# Side-chain preferences at a nanobody interface with acylphosphatase

A helical glutamine, able both to pack against a side chain and to hydrogen-bond to a backbone, stands beside a hydrophobic patch on acylphosphatase from Pseudomonadota. This surface is the target of a 115-residue nanobody. Every structure and every effect on binding described here is computed rather than measured.

Target sequence: MSRVTLHLVIHGRVQGVFFRESMRQQAVQLNIHGWTQNRDDGTVEAVIQGSAESVSKLLEWAQHGPPLAKVTRIDQDAASGDWLTFEIRPSSA

Starting nanobody: QLQLVESGGGLVQAGGSMRLSCAASRNIIFISFGWHRQAPGKQRELVAKIVFGRPIYADSVKGRFTISRDNTKNTVYLQMNSLKVEDTAVYYCAAETNLRGRDYWGQGTQVTVSS

Backbone model:
């Protein structure tokens, strides 16, 4: 049962390193729903929704990201909503 | 090594206010970040924590204490208002990086509320 919804802003060298696609792959394996997108400020933004265990595992992964990423900070806030898939959104403008 | 460093404790009169701070020595993601306390002769108890971005309070402090987090400093704050003698305790900062991982604890800071 999905109990946790979390909004993330991921800072660092996180764009152009396959972060969003790698996150989608992690989310599919963990049955996490939501979305991810690049922001104009160079960050990756996401909403992740799933069990507390799955969300914790995704956060643990996101602290490091894919091999070419260098994550320096993740801002997290509680969020709400309902998602049935995990999608990569177009870059925000 | 990750360390949690508390500051802000001390002596305060009943009815007064005090703010505790706890800074993490590294910029690491915590799923849970907050405060516990232990009064003389009592077991350690939760005061307040932020879990997956949501604050949670013990009933005894609701309405009087406010927890907040500064992500840019990886620091959590506890604003304590309307302090009572019963709030006298050692206050410990605590954090968890994941559900299966290690709990991290600060050294504790004494808060003493005098009548």
């Amino acid at each position: 049962m999905s109990r946790v919804t979390l909004h993330l802003v991921i800072h660092g060298r996180v764009q152009g390193v396959f972060f969003r696609e790698s996150m989608r792959q992690q989310a599919v394996q963990l049955n996490i729903h939501g979305w991810t997108q690049n922001r104009d400020d160079g960050t990756v933004e996401a909403v992740i929704q799933g069990s507390a265990e799955s969300v914790s595992k995704l956060l643990e992964w996101a602290q490091h990201g894919p091999p070419l990423a260098k994550v320096t900070r993740i801002d997290q806030d509680a969020a709400s909503g309902d998602w049935l898939t995990f999608e990569i959104r177009p870059s925000s403008a | 090594q990750l360390q949690l460093v508390e500051s802000g404790g001390g002596l305060v009169q009943a009815g007064g206010s005090m703010r505790l701070s706890c800074a993490a020595s590294r910029n690491i993601i915590f799923i849970s970040f907050g405060w516990h306390r232990q009064a003389p002769g009592k077991q350690r108890e939760l005061v307040a924590k932020i879990v997956f971005g949501r604050p949670i309070y013990a009933d005894s402090v609701k309405g009087r204490f406010t927890i907040s987090r500064d992500n840019t400093k990886n620091t959590v704050y506890l604003q304590m208002n309307s302090l009572k003698v019963e709030d006298t305790a050692v206050y410990y900062c605590a954090a968890e990086t994941n559900l299966r991982g290690r709990d991290y604890w600060g050294q504790g800071t004494q808060v003493t509320v005098s009548s």

Residues are numbered sequentially along each chain, without an antibody numbering scheme. The target's glutamine is Gln63, and its helix also presents Ala52, Glu53, Val55, Ser56, Leu59 and Glu60. Neighbouring strands supply Val4, Leu6 and Val71 to Ala78. Initially, the binder's CDR1 lies along the latter strand, CDR2 reaches between strand and helix, and CDR3 meets the helix. Each design is compared with its parent, the best design so far.

## CDR1 and the target strand

The first design carries N27Y and is predicted to bind better. In CDR1, Asn27 hydrogen-bonds to the backbone of target Thr72, whereas Tyr27 bonds to the backbone of target Ile74 and rests against Arg73. The ring probably helps by adding packing while keeping a polar link to the strand. This design becomes the parent.

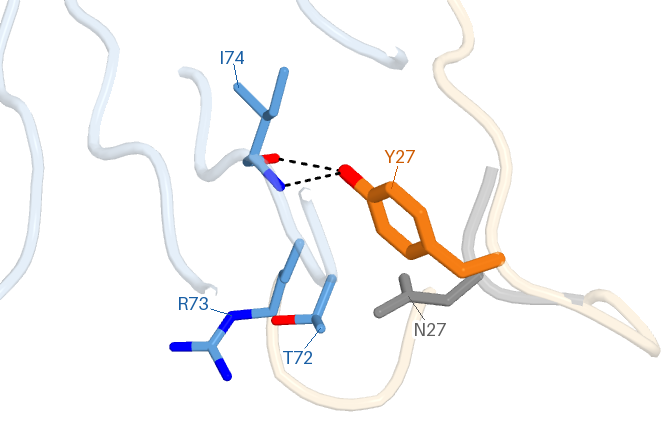
N27Y beside target Thr72, Arg73 and Ile74, with the old side chain gray, the new one orange and target residues blue. Each close-up shows one of several predicted models, with close polar atoms joined by dashes; some don't hold up in repeat predictions, and the text doesn't count them.

With I29S+F52A, the design ranks far worse. In the parent, Ile29 of CDR1 contacts target Leu59, Gln63 and Ile74, while Phe52 of CDR2 covers target Val4, Leu6, Ala52 and Val55. The variant cannot be placed reliably. Loss of hydrophobic surface is a likely cause, although the two mutations cannot be separated.

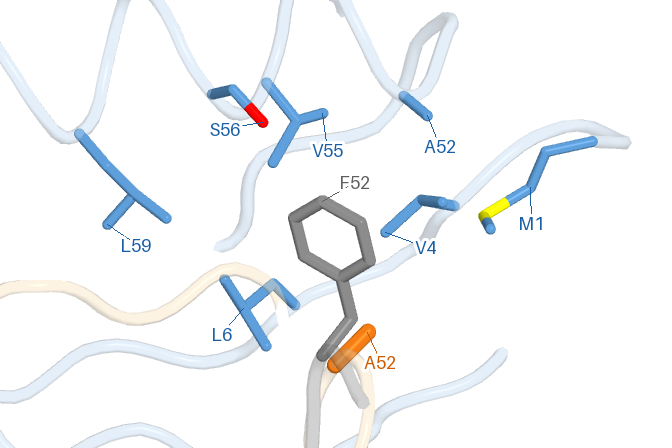
F52A on the parent's pose, among target Val4, Leu6, Ala52 and Val55.

## CDR2 and the flanking loops

G53L+R54Y is predicted to be strongly deleterious. The parent's Gly53, in CDR2, grazes target Leu6, Asp77 and Ala78, and its Arg54 lies against target Ala78 and hydrogen-bonds to the Ala79 backbone. No dependable binding geometry emerges for the variant. Leucine may crowd the loop or disfavor a turn open to glycine, but replacing the arginine could also contribute.

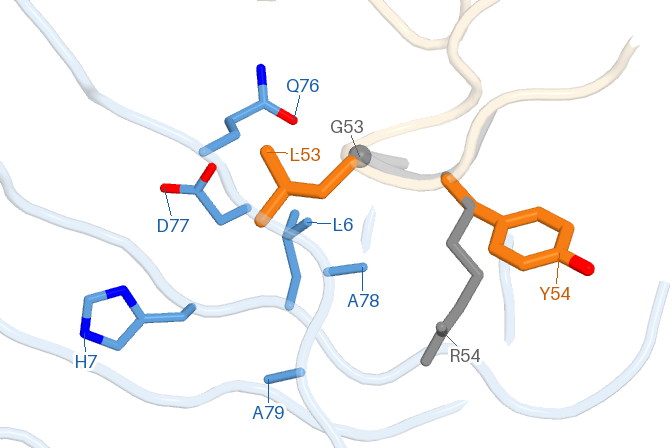
G53L+R54Y on the parent's pose, near target Leu6, Asp77, Ala78 and Ala79.

After I29V+D103T, the modelled interface improves. Binder Val29 keeps the backbone hydrogen bond to target Gln63 and the packing against Gln63 and Ile74, but here falls short of Leu59. Position 103 in CDR3 makes no persistent target contact with either side chain. Elsewhere, binder Arg100 gains a salt bridge to target Glu53. These contacts do not reveal which mutation helps, and both are carried forward.

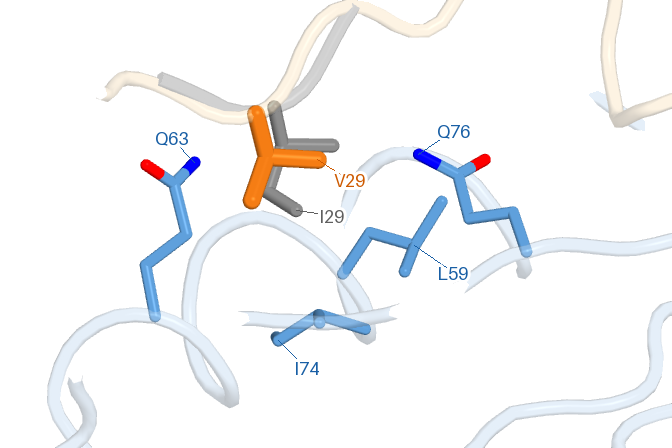
I29V with target Leu59, Gln63, Ile74 and Gln76.

The F52M+N98Y design is predicted to bind much worse. Binder Met52 still meets target Val4, Ala52, Val55 and Ser56, but loses the phenylalanine's contacts with Leu6 and Leu59. In CDR3, Asn98 only brushes target Ser56, whereas Tyr98 leans on target Glu60. A flexible chain may fill the hydrophobic patch less well than a ring, though either mutation could be responsible.

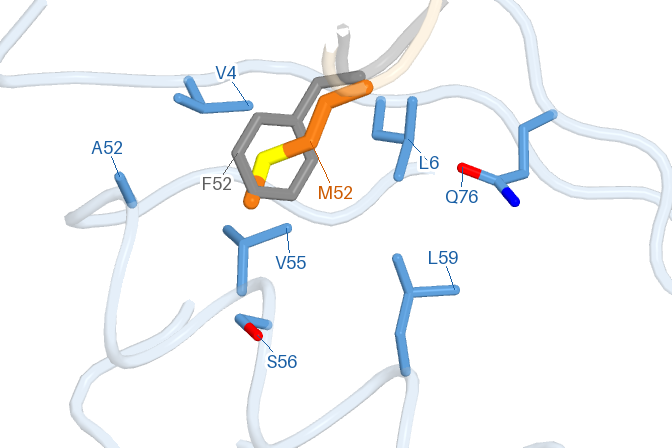
F52M among target Val4, Leu6, Ala52, Val55, Ser56 and Leu59.

G53V+N98T ranks far worse than the parent. Both original binder residues touch the target only lightly, Gly53 near Leu6, Asp77 and Ala78, and Asn98 at Ser56, yet the variant has no well-defined placement. Valine and threonine both branch close to the backbone, so they may distort CDR2 or CDR3.

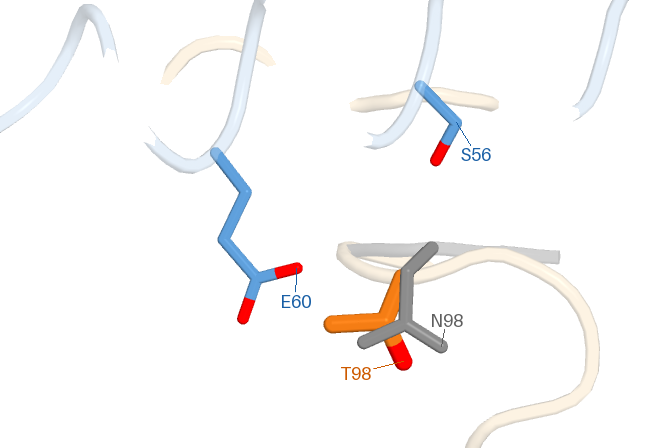
N98T on the parent's pose, beside target Ser56 and Glu60.

With F52S alone, the modelled interface deteriorates sharply. Binder Phe52 spans target Val4, Leu6, Ala52, Val55, Ser56 and Leu59, whereas Ser52 hydrogen-bonds to target Glu60 in a different binding orientation. A small hydroxyl side chain cannot cover this largely nonpolar surface, and the shift suggests that the ring anchors the nanobody.

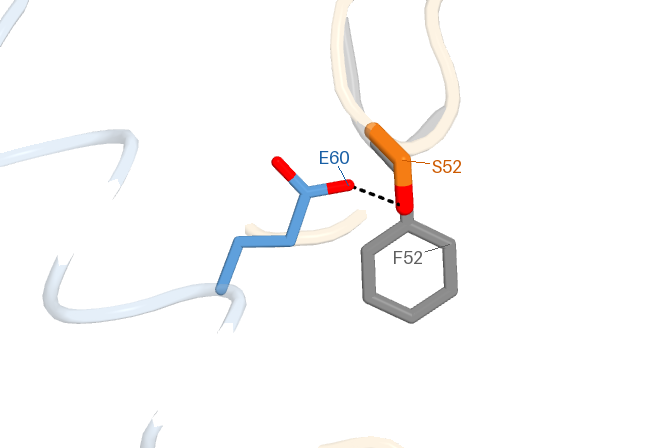
F52S and target Glu60, with the parent superposed on the variant's pose.

The G53L+L99Y pair is predicted to be highly deleterious. It enlarges the lightly contacting Gly53 of CDR2 and replaces Leu99 of CDR3, which rests on target Ala52, Glu53 and Ser56. The resulting complex is too uncertain for contacts to be assigned. The designs that replace Gly53 share this outcome, which implicates that position, although none changes it alone.

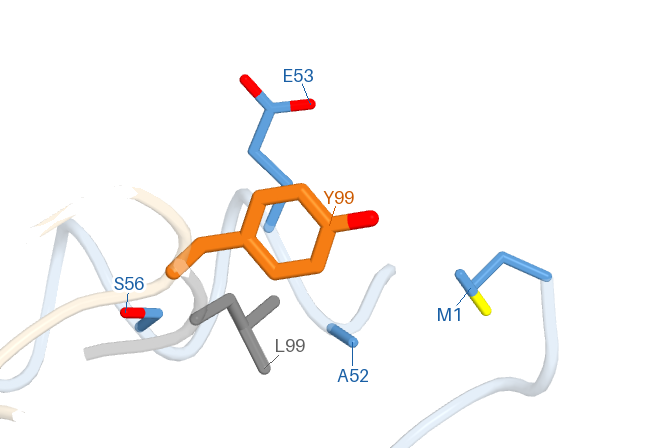
L99Y with target Met1, Ala52, Glu53 and Ser56.

R54A+R100K is predicted to be roughly neutral. Binder Ala54 retains only a trace of the arginine's packing against target Ala78, and binder Lys100 skims target Glu53 without forming the salt bridge. Neither arginine contact appears essential, perhaps because water competes well for such charged side chains. The parent is retained.

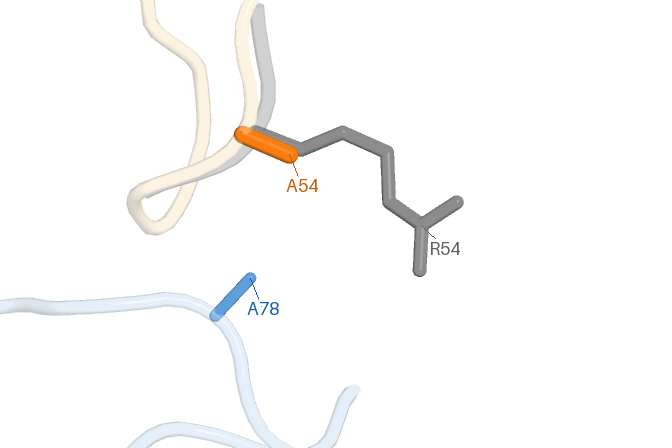
R54A beside target Ala78.

## CDR1 and CDR3 along the helix

The design with Y27I+V29K ranks far worse. It removes the binder tyrosine that engages target Arg73 and Ile74, and puts a charge where binder Val29 meets target Gln63 and Ile74. Its position on the target is unresolved. Burying lysine there would plausibly be costly, but its effect is not isolated.

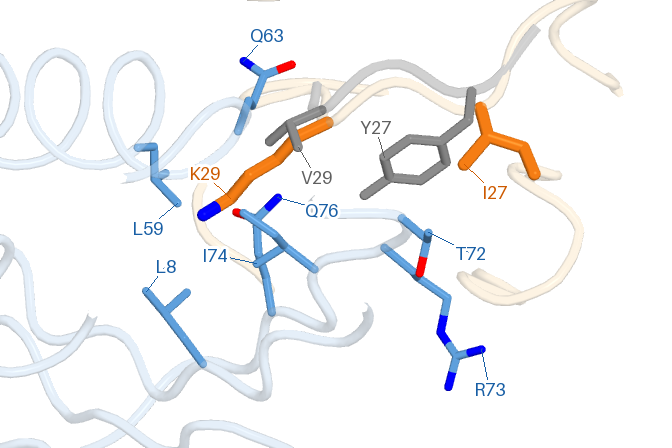
Y27I+V29K on the parent's pose, near target Leu59, Gln63, Arg73 and Ile74.

Under I28N+N98L, the modelled interface deteriorates greatly. Binder residue 28, in CDR1, stays in marginal contact with target Gln63, while Leu98 trades a light touch on target Ser56 for packing against Glu60. Binder Leu99 loses target Ala52, and binder Arg100 loses its salt bridge to Glu53. This suggests a disturbed CDR3, without excluding a cost from I28N.

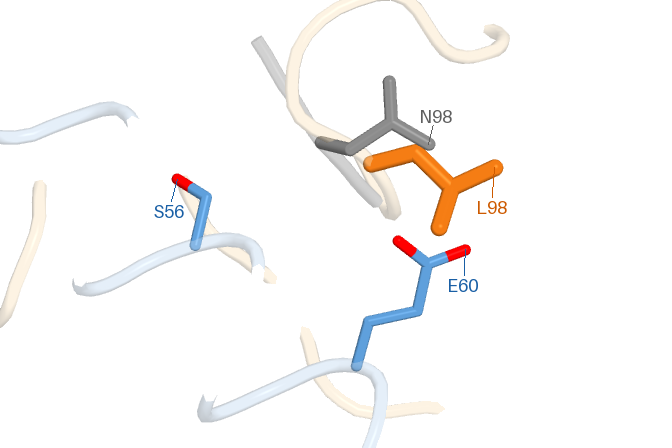
N98L beside target Ser56 and Glu60.

The V29Y design is predicted to bind far worse. Binder Val29 sits against target Gln63 and Ile74, but Tyr29 lies on target Leu6, Ser56 and Leu59 in a rearranged complex, and its backbone hydrogen bond moves from Gln63 to Gln76. The ring seems too large for the original site and takes over surface that binder Phe52 covers in the parent.

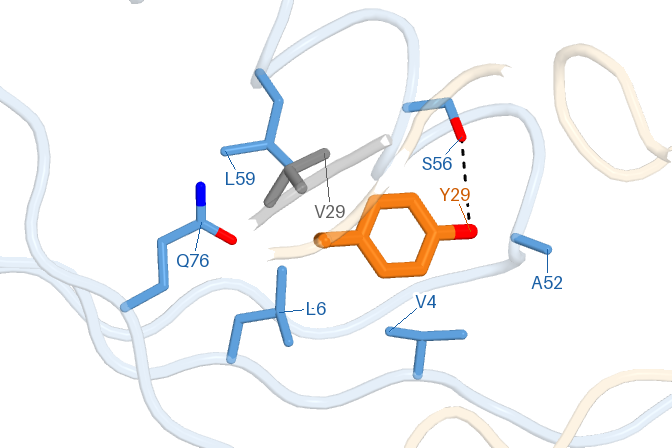
V29Y near target Leu6, Ser56, Leu59 and Gln76, with the parent superposed on the variant's pose.

R100G leaves the ranking essentially unchanged. The CDR3 salt bridge to target Glu53 disappears, and binder Gly100 makes no lasting contact in its place. As with the earlier lysine substitution, this ion pair appears to add little to predicted binding. The parent keeps its arginine.

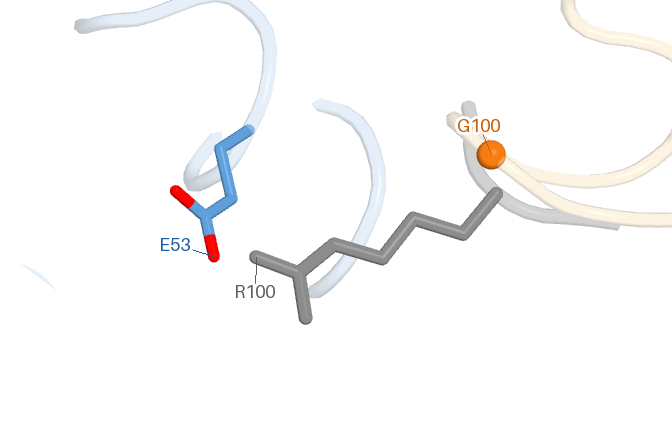
R100G beside target Glu53.

Y27L+L99Y is predicted to be beneficial. Binder Leu27 gives up the tyrosine's contacts with target Arg73 and Ile74 and has no stable partner, but neighbouring Ile28 gains packing against target Gln63, Val71 and Ile74. Binder Tyr99 covers target Ala52, Glu53 and Ser56, as leucine does, while the Arg100 salt bridge is lost. The gain may come from a resettled CDR1, the broader ring on the helix, or both. Since tyrosine is accommodated here, G53L becomes the likelier problem in G53L+L99Y. Y27L and L99Y both pass into the new parent.

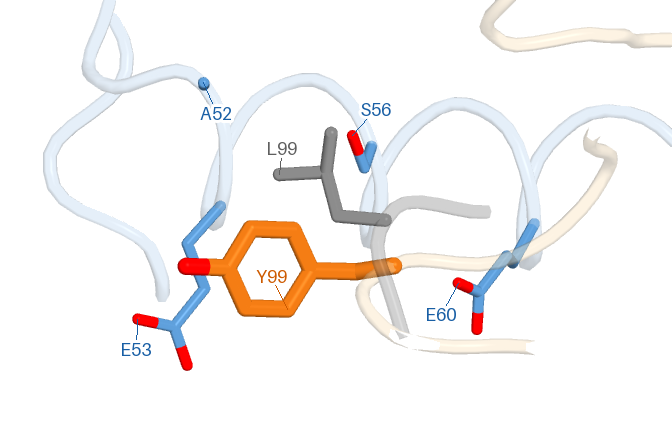
L99Y with target Ala52, Glu53, Ser56 and Glu60.

F30Y+N98I ranks much worse than this parent. In CDR1, Tyr30 preserves the packing and backbone hydrogen bond to target Gln76. Binder Ile98 contacts target Leu59 and Glu60 but cannot supply the hydrogen bond that Asn98 now makes to Glu60. Binder Ile28, Ile31 and Tyr99 also lose target Val71, Ser56 and Ala52, respectively. The missing amide is a plausible cause, though F30Y may contribute.

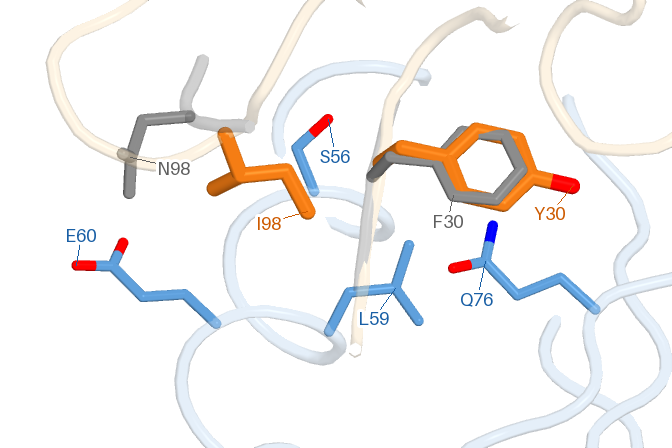
F30Y+N98I with target Ser56, Leu59, Glu60 and Gln76.

With I28H+I31N, the nanobody is predicted to bind far worse. The parent's Ile28 lies across target Gln63 and Val71 to Ile74, and its Ile31 meets target Ser56. The variant yields no trustworthy complex. More polar side chains probably undermine this CDR1 packing, but the share of each is unknown.

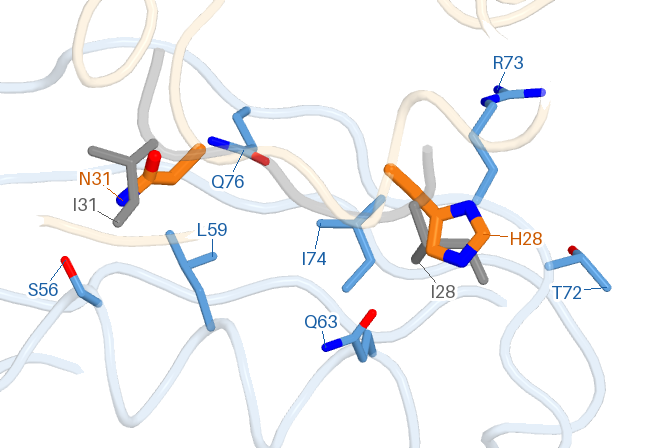
I28H+I31N on the parent's pose, near target Ser56, Gln63, Thr72, Arg73 and Ile74.

N98A is predicted to be deleterious. Binder Ala98 still touches target Glu60 but lacks the asparagine's hydrogen bond to it. This single mutation supports a role for the amide, in that bond or in shaping CDR3, consistent with the poorer ranks of the designs carrying tyrosine, threonine, leucine or isoleucine here.

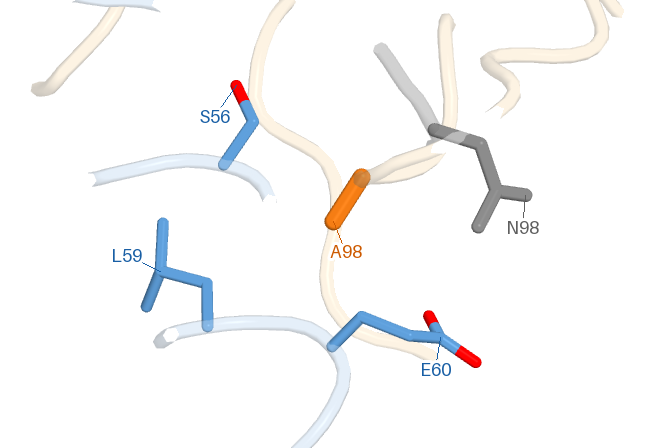
N98A beside target Ser56, Leu59 and Glu60.

## The whole interface

The best design overall is the one produced by Y27L+L99Y. It differs from the start by N27L+I29V+L99Y+D103T, ranks far better than the start, and has a confidently predicted interface.

Final nanobody: QLQLVESGGGLVQAGGSMRLSCAASRLIVFISFGWHRQAPGKQRELVAKIVFGRPIYADSVKGRFTISRDNTKNTVYLQMNSLKVEDTAVYYCAAETNYRGRTYWGQGTQVTVSS

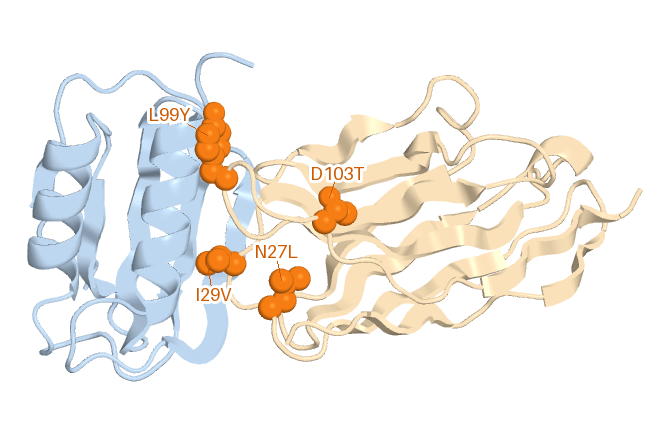
The final complex, with the target pale blue, the binder pale orange and side chains that differ from the start as orange spheres.

The predictions favor a binder that covers the nonpolar surface between the target's helix and strands. In CDR2, they favor phenylalanine at position 52, against target Val4, Ala52 and Val55, followed by glycine. In CDR1, they favor aliphatic side chains: Ile28 along target Val71 to Ile74, a compact Val29 against target Leu59, Gln63 and Ile74, and Ile31 on target Ser56. In CDR3, the best design lays Tyr99 on the helix. Hydrogen bonds complete the modelled interface, from binder Asn98 to target Glu60, from the binder's Phe30 backbone to target Gln76, and from framework Asn71 to target Asp75.

The predictions disfavor a small polar residue at binder position 52, a bulky ring at 29 and the loss of asparagine at 98. On the evidence of paired mutations only, they also disfavor larger residues at 53 and polar or charged ones at 28, 29 and 31. The binder's Arg54 and Arg100 appear replaceable, so close shape fit and well-placed hydrogen bonds are expected to matter more on this target than the salt bridge to its Glu53.